# Interface edits in a nanobody designed against a Campylobacteraceae cell division protein

The target is a cell division protein from Campylobacteraceae, possibly a single domain of it. The binding site is mostly helical and rich in acidic residues, with hydrophobic side chains exposed among them.

Target sequence: MNQNEINDLMYEVSVLLEAVLYFAGVDKKYLRKAAEVYVEMIDEALDDKDLKGVDEVIEVVKFLKADHPEFFKK

Starting nanobody (VHH) sequence: EVQLVESGGGVVQPGGSLRLSCAASGFTSSTLKMYWYRQAAGIERELIASITSQGHTKYVDSVKGRFTISRDNSENTMYLQMNSLRAEDTGLYYCARIIISVTIDGRRVYIPQLYWGQGTLVTVSS

All structures and binding effects described here are computational predictions, not measurements. Residues are numbered sequentially along each chain, without an antibody numbering scheme.

The starting binder engages the target mainly through its long CDR3 loop, with smaller contributions from CDR1 and CDR2. Each design edits the binder of the best design so far and is compared with it.

## Design 1: Asp105Gln

Asp105Gln, in CDR3, is predicted to be neutral. The aspartate hydrogen-bonds to target Asn7, whereas the longer glutamine reaches target Asn4. One polar contact appears to substitute for another, and the edit is not kept.

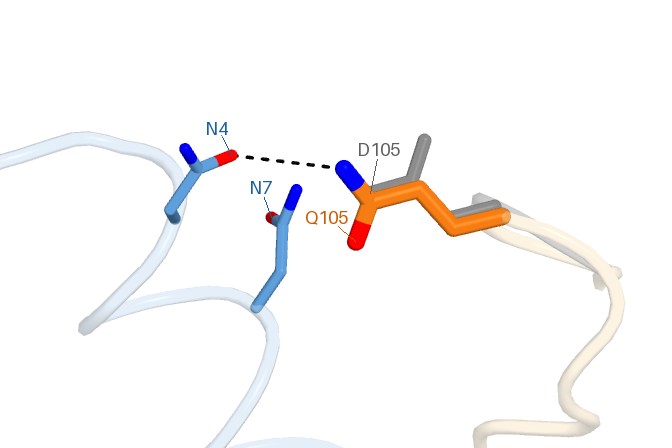
Asp105Gln beside target Asn4 and Asn7, with the old side chain in gray, the new one in orange and target residues in blue. Throughout, dashed lines are the polar contacts of just the one model drawn; the text goes by what most predictions agree on, which may be fewer bonds.

## Design 2: Ser101Thr and Arg107Leu

With Ser101Thr and Arg107Leu in CDR3, predicted binding is essentially unchanged. Thr101 hydrogen-bonds to target Glu36, which the serine rests against. Leu107 stays against target Tyr11 but lacks the arginine's salt bridge to target Asp8. Elsewhere, binder Tyr35 gains a hydrogen bond to target Glu40, and binder Lys58 a salt bridge to target Glu44. These changes may offset each other, and neither edit is retained.

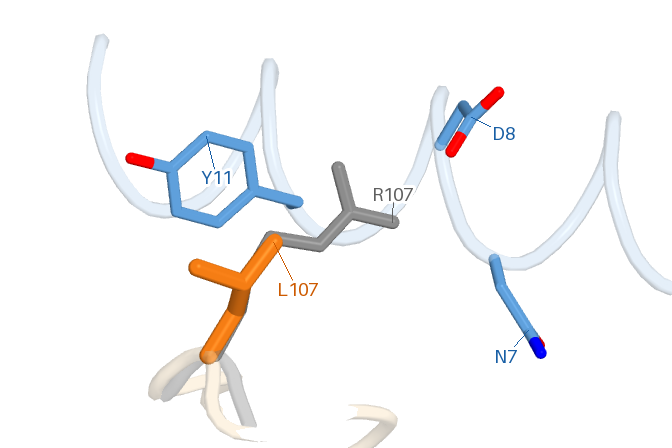
Arg107Leu with target Asn7, Asp8 and Tyr11.

## Design 3: Arg107Trp

Arg107Trp causes a large predicted loss. The arginine pairs with target Asp8 and lies against target Tyr11, but the tryptophan variant cannot be placed reliably on the target. A bulky, rigid, uncharged ring may fit poorly where a flexible cation sits.

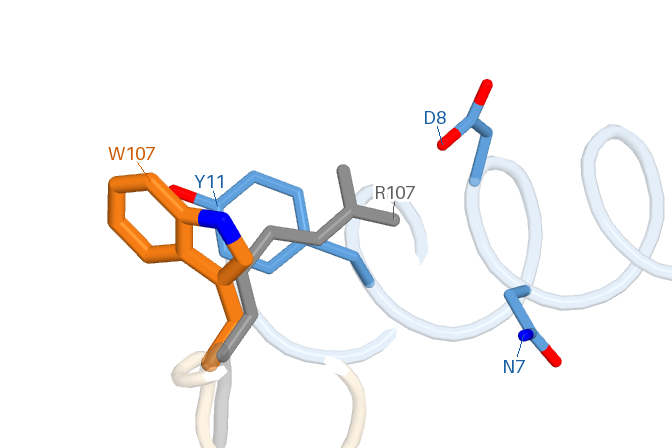
Arg107Trp with target Asn7, Asp8 and Tyr11.

## Design 4: Arg107Val

With Arg107Val, predicted affinity falls. Valine still touches target Tyr11, but the salt bridge to target Asp8 disappears and the binder shifts. Its CDR1 gains contacts with target Glu40, Asp43 and Glu44, while its Ser101 leaves target Glu36. A short, uncharged side chain may hold CDR3 in position less well.

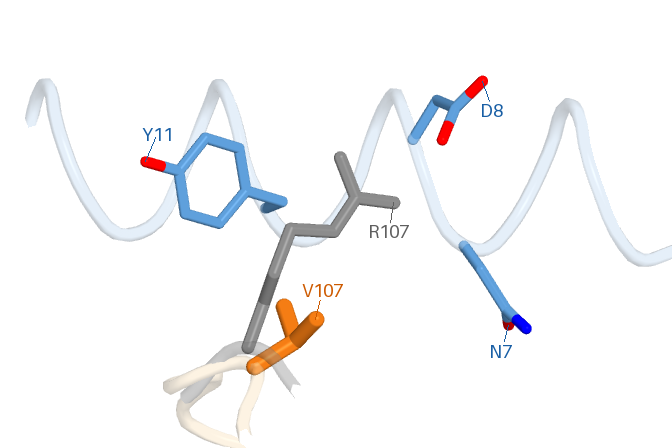
Arg107Val with target Asn7, Asp8 and Tyr11.

## Design 5: Tyr110Leu

Tyr110Leu, in CDR3, is predicted to be deleterious. The tyrosine nestles among target Ser14, Glu18, Arg32, Ala35 and Glu36, hydrogen-bonding to Ser14 through its backbone and to Glu18 through its side chain. The leucine variant has no dependable binding geometry, suggesting that hydrophobicity alone cannot replace the ring and its hydroxyl.

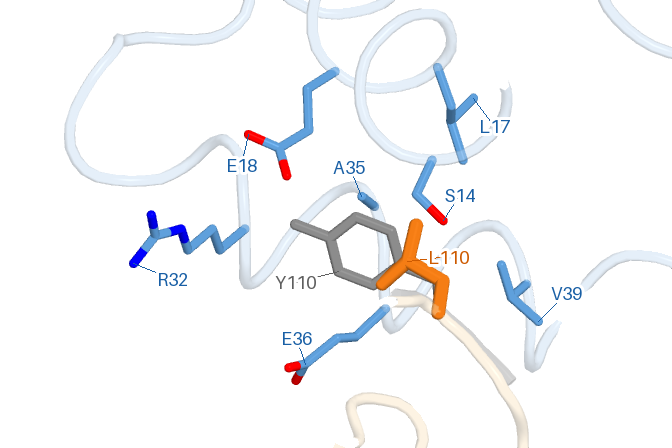
Tyr110Leu with target Ser14, Glu18, Arg32, Ala35 and Glu36.

## Design 6: Val102Thr and Ile111Leu

Val102Thr and Ile111Leu, both in CDR3, together give a predicted gain. Position 102 makes no lasting target contact as either residue, and Leu111 lies against target Met10 just as the isoleucine does. The contacts do not explain the gain, and neither edit can be credited alone. Both are carried forward in the new best design so far.

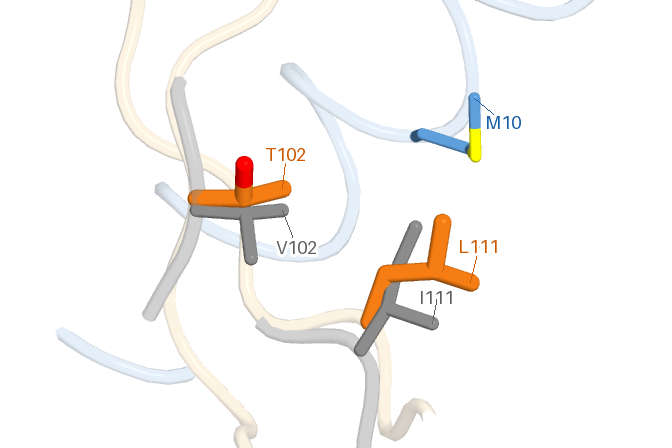
Ile111Leu and Val102Thr with target Met10.

## Design 7: Tyr110Thr and Pro112Ile

When Tyr110Thr and Pro112Ile are combined in CDR3, predicted affinity falls sharply. The edits remove the tyrosine that bonds to target Glu18 and the proline that rests on target Val39, and the resulting complex is too uncertain to interpret. Lost ring packing, lost backbone rigidity or both could be responsible.

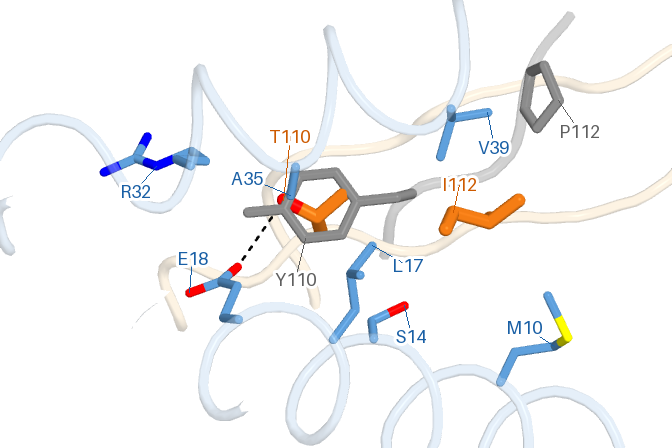
Tyr110Thr and Pro112Ile with target Met10, Ser14, Glu18 and Val39.

## Design 8: Val109Phe

Val109Phe, in CDR3, scores below the best design so far. Both side chains contact target Met10 and Tyr11, but with phenylalanine, binder Ile104 and Asp105 lose their hold on target Asn7. The larger ring finds no new partner and may displace the neighboring stretch of the loop.

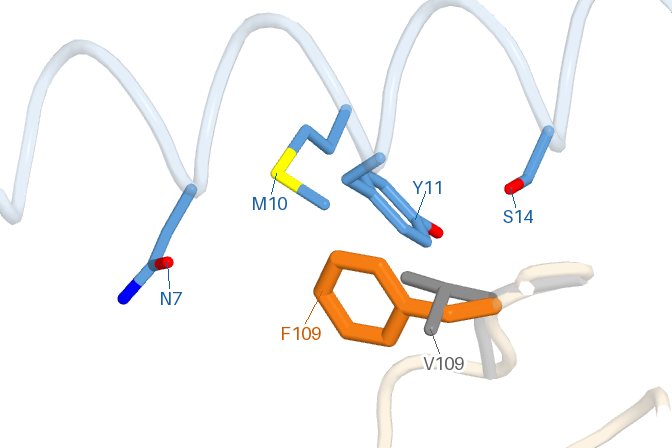
Val109Phe with target Asn7, Met10, Tyr11 and Ser14.

## Design 9: Ile104Thr and Tyr110Glu

The CDR3 pair Ile104Thr and Tyr110Glu is predicted to be strongly deleterious. Beforehand, Ile104 touches target Asn7 and Tyr110 lies against target Glu18 and Glu36; afterward, the binder's placement is unreliable. A carboxylate between those glutamates would probably be repelled, although the effects of the two edits cannot be separated.

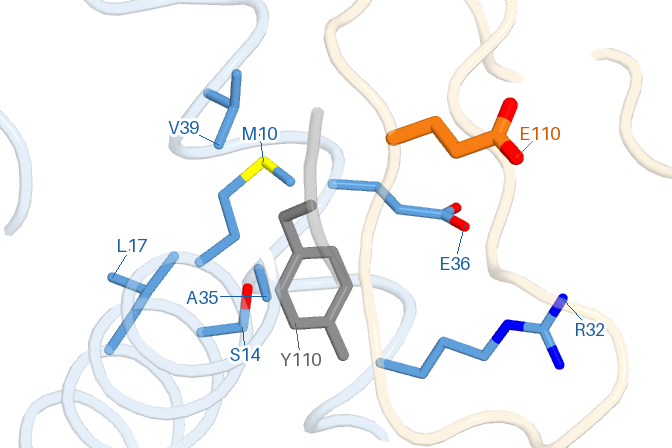
Tyr110Glu laid onto the earlier design's pose, with target Ser14, Arg32, Ala35 and Glu36.

## Design 10: Arg108Lys and Tyr110Asp

With Arg108Lys and Tyr110Asp in CDR3, predicted binding is greatly reduced, and no trustworthy arrangement of the complex emerges. Lysine preserves the positive charge that Arg108 holds close to target Arg32. Aspartate replaces the ring beside target Glu18 and Glu36 with a short acid, which seems the likelier cause but is not tested alone.

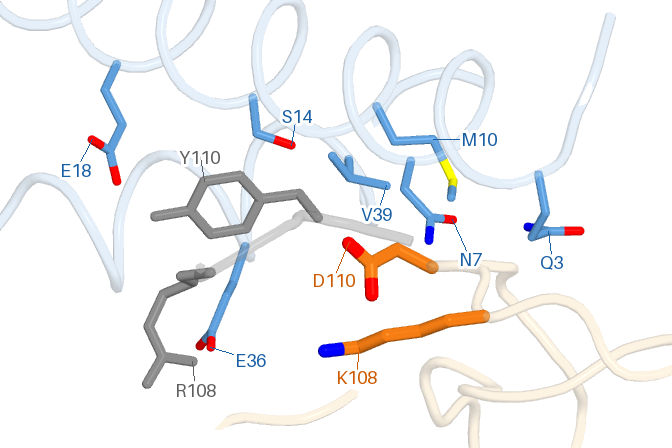
Tyr110Asp and Arg108Lys laid onto the earlier design's pose, with target Met10, Ser14, Glu18 and Glu36.

## Design 11: Arg107Glu

Arg107Glu produces a predicted loss. The charge reversal removes the salt bridge to target Asp8, and the glutamate only grazes target Tyr11. The binder shifts, its Lys33 moving from target Glu40 to Asp43 and Glu44 and its Ser101 leaving target Glu36. The similar shift with valine suggests that Arg107 helps position the binder.

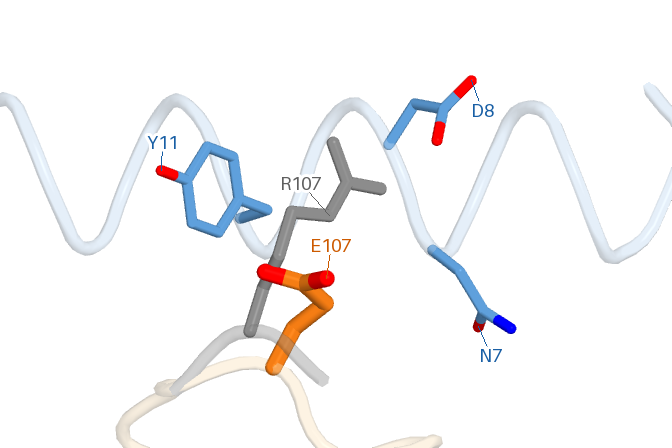
Arg107Glu with target Asn7, Asp8 and Tyr11.

## Design 12: Gln54Ser

With Gln54Ser in CDR2, predicted affinity rises. In the best design so far, the glutamine touches and hydrogen-bonds to target His68; the serine bonds to target Asp67 instead. Binder Ser53 also gains a hydrogen bond to target Glu40, and binder His56 settles against target Phe63. The smaller side chain may let CDR2 sit closer to the target. The edit is carried forward.

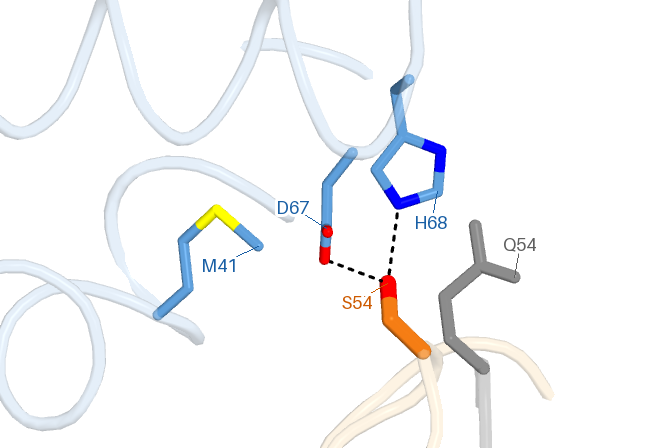
Gln54Ser with target Met41, Asp67 and His68.

## Design 13: Lys33Arg

Lys33Arg, in CDR1, scores far below the best design so far. Arginine keeps the lysine's packing and backbone hydrogen bond with target Glu40 and its salt bridge to target Glu44. The differences lie in the binder's CDR2: Thr52 leaves target Glu44, Ser53 loses its backbone bond to target Glu40, and His56 trades target Phe63 for a hydrogen bond to Glu44. The broader guanidinium group may disturb this adjacent loop despite conserving the charge.

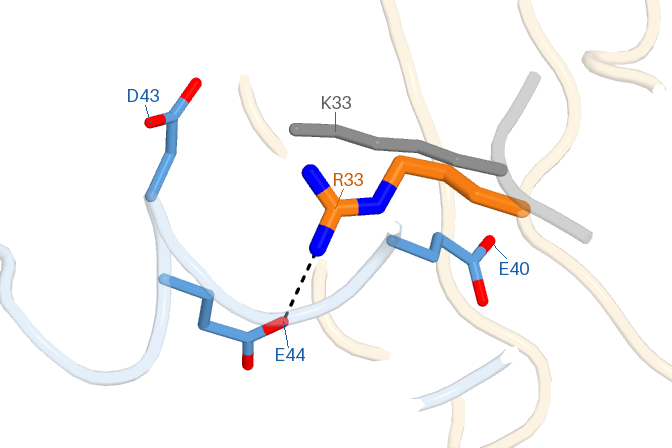
Lys33Arg with target Glu40, Asp43 and Glu44.

## Design 14: Leu32Tyr

Leu32Tyr, in CDR1, leaves predicted binding about the same. The leucine lies against target Glu40, while the tyrosine hardly meets it, which suggests that this packing contributes little. The edit is not kept.

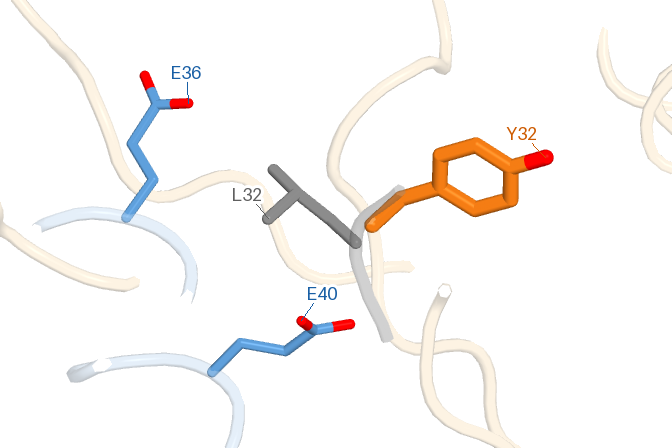
Leu32Tyr with target Glu36 and Glu40.

## Design 15: Ser54Asp and Ile100Lys

Ser54Asp in CDR2 and Ile100Lys in CDR3 together bring a large predicted loss. Asp54 loses the serine's bond to target Asp67 and sits near the like charge of target Glu44. Lys100 forms a salt bridge with target Glu40 but gives up the isoleucine's contact with target Val39. The binder shifts, moving its Lys33 from target Glu40 and Glu44 to Asp43 and Asp47. Repulsion and lost hydrophobic packing may both contribute.

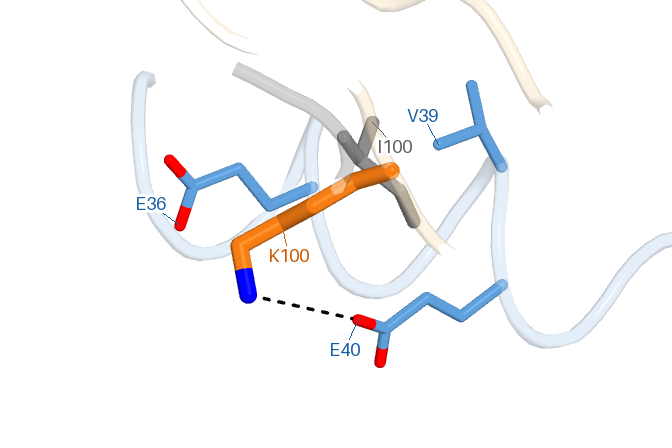
Ile100Lys with target Glu36, Val39 and Glu40.

## Design 16: Ile104Ser and Arg108Asp

With Ile104Ser and Arg108Asp in CDR3, predicted binding is reduced. Asp108 turns a like-charge approach to target Arg32 into a salt bridge, and Ser104 replaces packing against target Asn7 and Met10 with a hydrogen bond to Asn7. However, binder Ile100 leaves target Val39 and Glu40, and binder Ser101 leaves target Glu36. These losses apparently outweigh the new polar bonds and fresh contacts from binder Ile98 and Thr103.

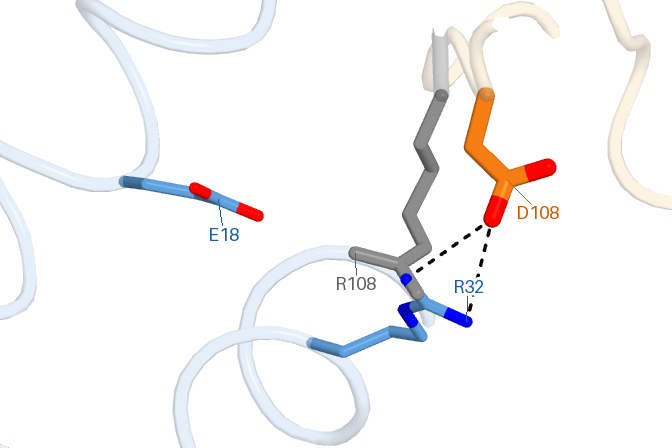
Arg108Asp with target Glu18 and Arg32.

## Design 17: Ser53His

Ser53His, in CDR2, is predicted to be deleterious. The serine bonds to target Glu40 through both backbone and hydroxyl, whereas the histidine makes a backbone bond to target Glu44. Binder Lys33 loses its salt bridge to that glutamate, and binder Ser54 and His56 lose contacts with target Asp67 and Phe63, respectively. The ring is probably too large for this position.

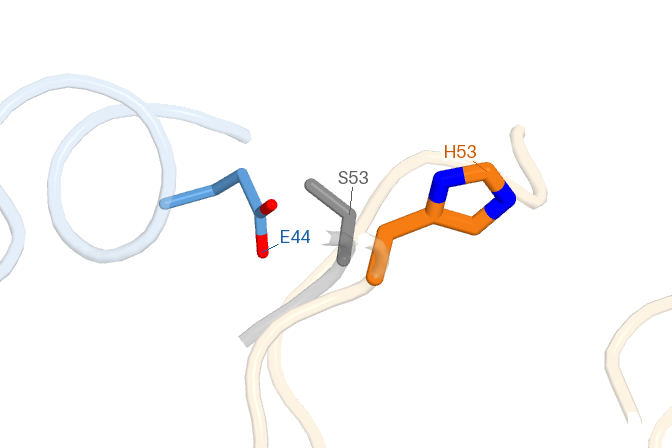
Ser53His with target Glu44, the old binder laid onto the new pose.

## Design 18: Leu32Glu

Leu32Glu, in CDR1, is predicted to be beneficial. The glutamate only brushes target Glu40, against which the leucine rests. Binder Lys33 gains a salt bridge to target Asp43 and binder His56 meets target Asp67, while binder Tyr110 loses contact with target Arg32. Glu32's own contacts do not explain the gain, since tyrosine also loosens this packing without benefit, so the effect may be indirect. The edit is carried forward.

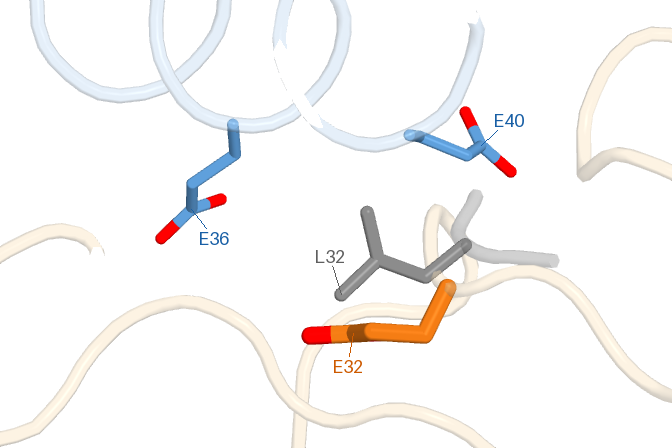
Leu32Glu with target Glu36 and Glu40.

## Design 19: Tyr110Val

With Tyr110Val, predicted affinity falls steeply. Valine keeps the contact and backbone bond with target Ser14 and touches target Val39, but no longer reaches target Glu18, Ala35 or Glu36. A new salt bridge from binder Arg108 to target Glu36 does not compensate. Because the backbone bond survives, the loss points to the tyrosine side chain itself.

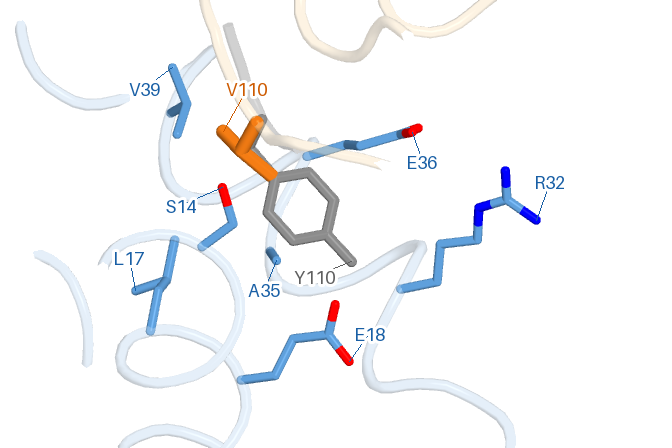
Tyr110Val with target Ser14, Glu18, Ala35, Glu36 and Val39.

## The best design overall

Design 18 is the best overall, carrying Leu32Glu, Gln54Ser, Val102Thr and Ile111Leu. Its predicted binding is greatly improved over the start, and its interface is modelled with confidence.

Final nanobody sequence: EVQLVESGGGVVQPGGSLRLSCAASGFTSSTEKMYWYRQAAGIERELIASITSSGHTKYVDSVKGRFTISRDNSENTMYLQMNSLRAEDTGLYYCARIIISTTIDGRRVYLPQLYWGQGTLVTVSS

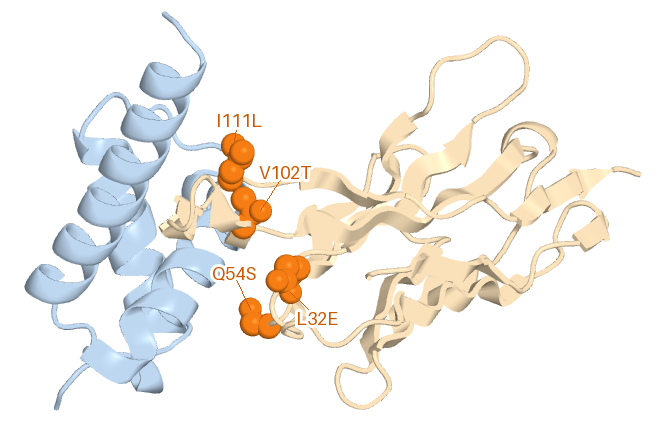
The whole final complex, with the target in pale blue, the binder in pale orange and side chains that differ from the start as orange spheres.

## What the target wants from a binder

The predictions favor a CDR3 built around Tyr110, whose ring lies between helical segments and whose hydroxyl bonds to target Glu18. Every design that replaces it, alone or in combination, shows a predicted loss. Around it, moderately sized nonpolar side chains cover the hydrophobic surface: binder Ile100 and Pro112 on target Val39, and binder Val109 and Leu111 on target Met10. Leu111 is favored together with Thr102. Arginine suits binder position 107, where it engages target Asp8 and Tyr11, although leucine is tolerated alongside Ser101Thr.

Over the acidic stretch from target Glu40 to Asp47 and the patch around target Asp67, the predictions favor lysine at binder position 33 and small hydrogen-bonding serines at 53 and 54. Binder positions 32 and 105 are more permissive, with glutamate the best residue tried at 32.

The predictions disfavor added bulk at binder positions 33, 53, 107 and 109, valine or glutamate at 107, and aliphatic or acidic replacements at 110. They also weigh against trading hydrophobic packing for charge pairs: even on this highly charged surface, designs that gain a salt bridge while position 100 loses its contact with target Val39 have lower predicted affinity.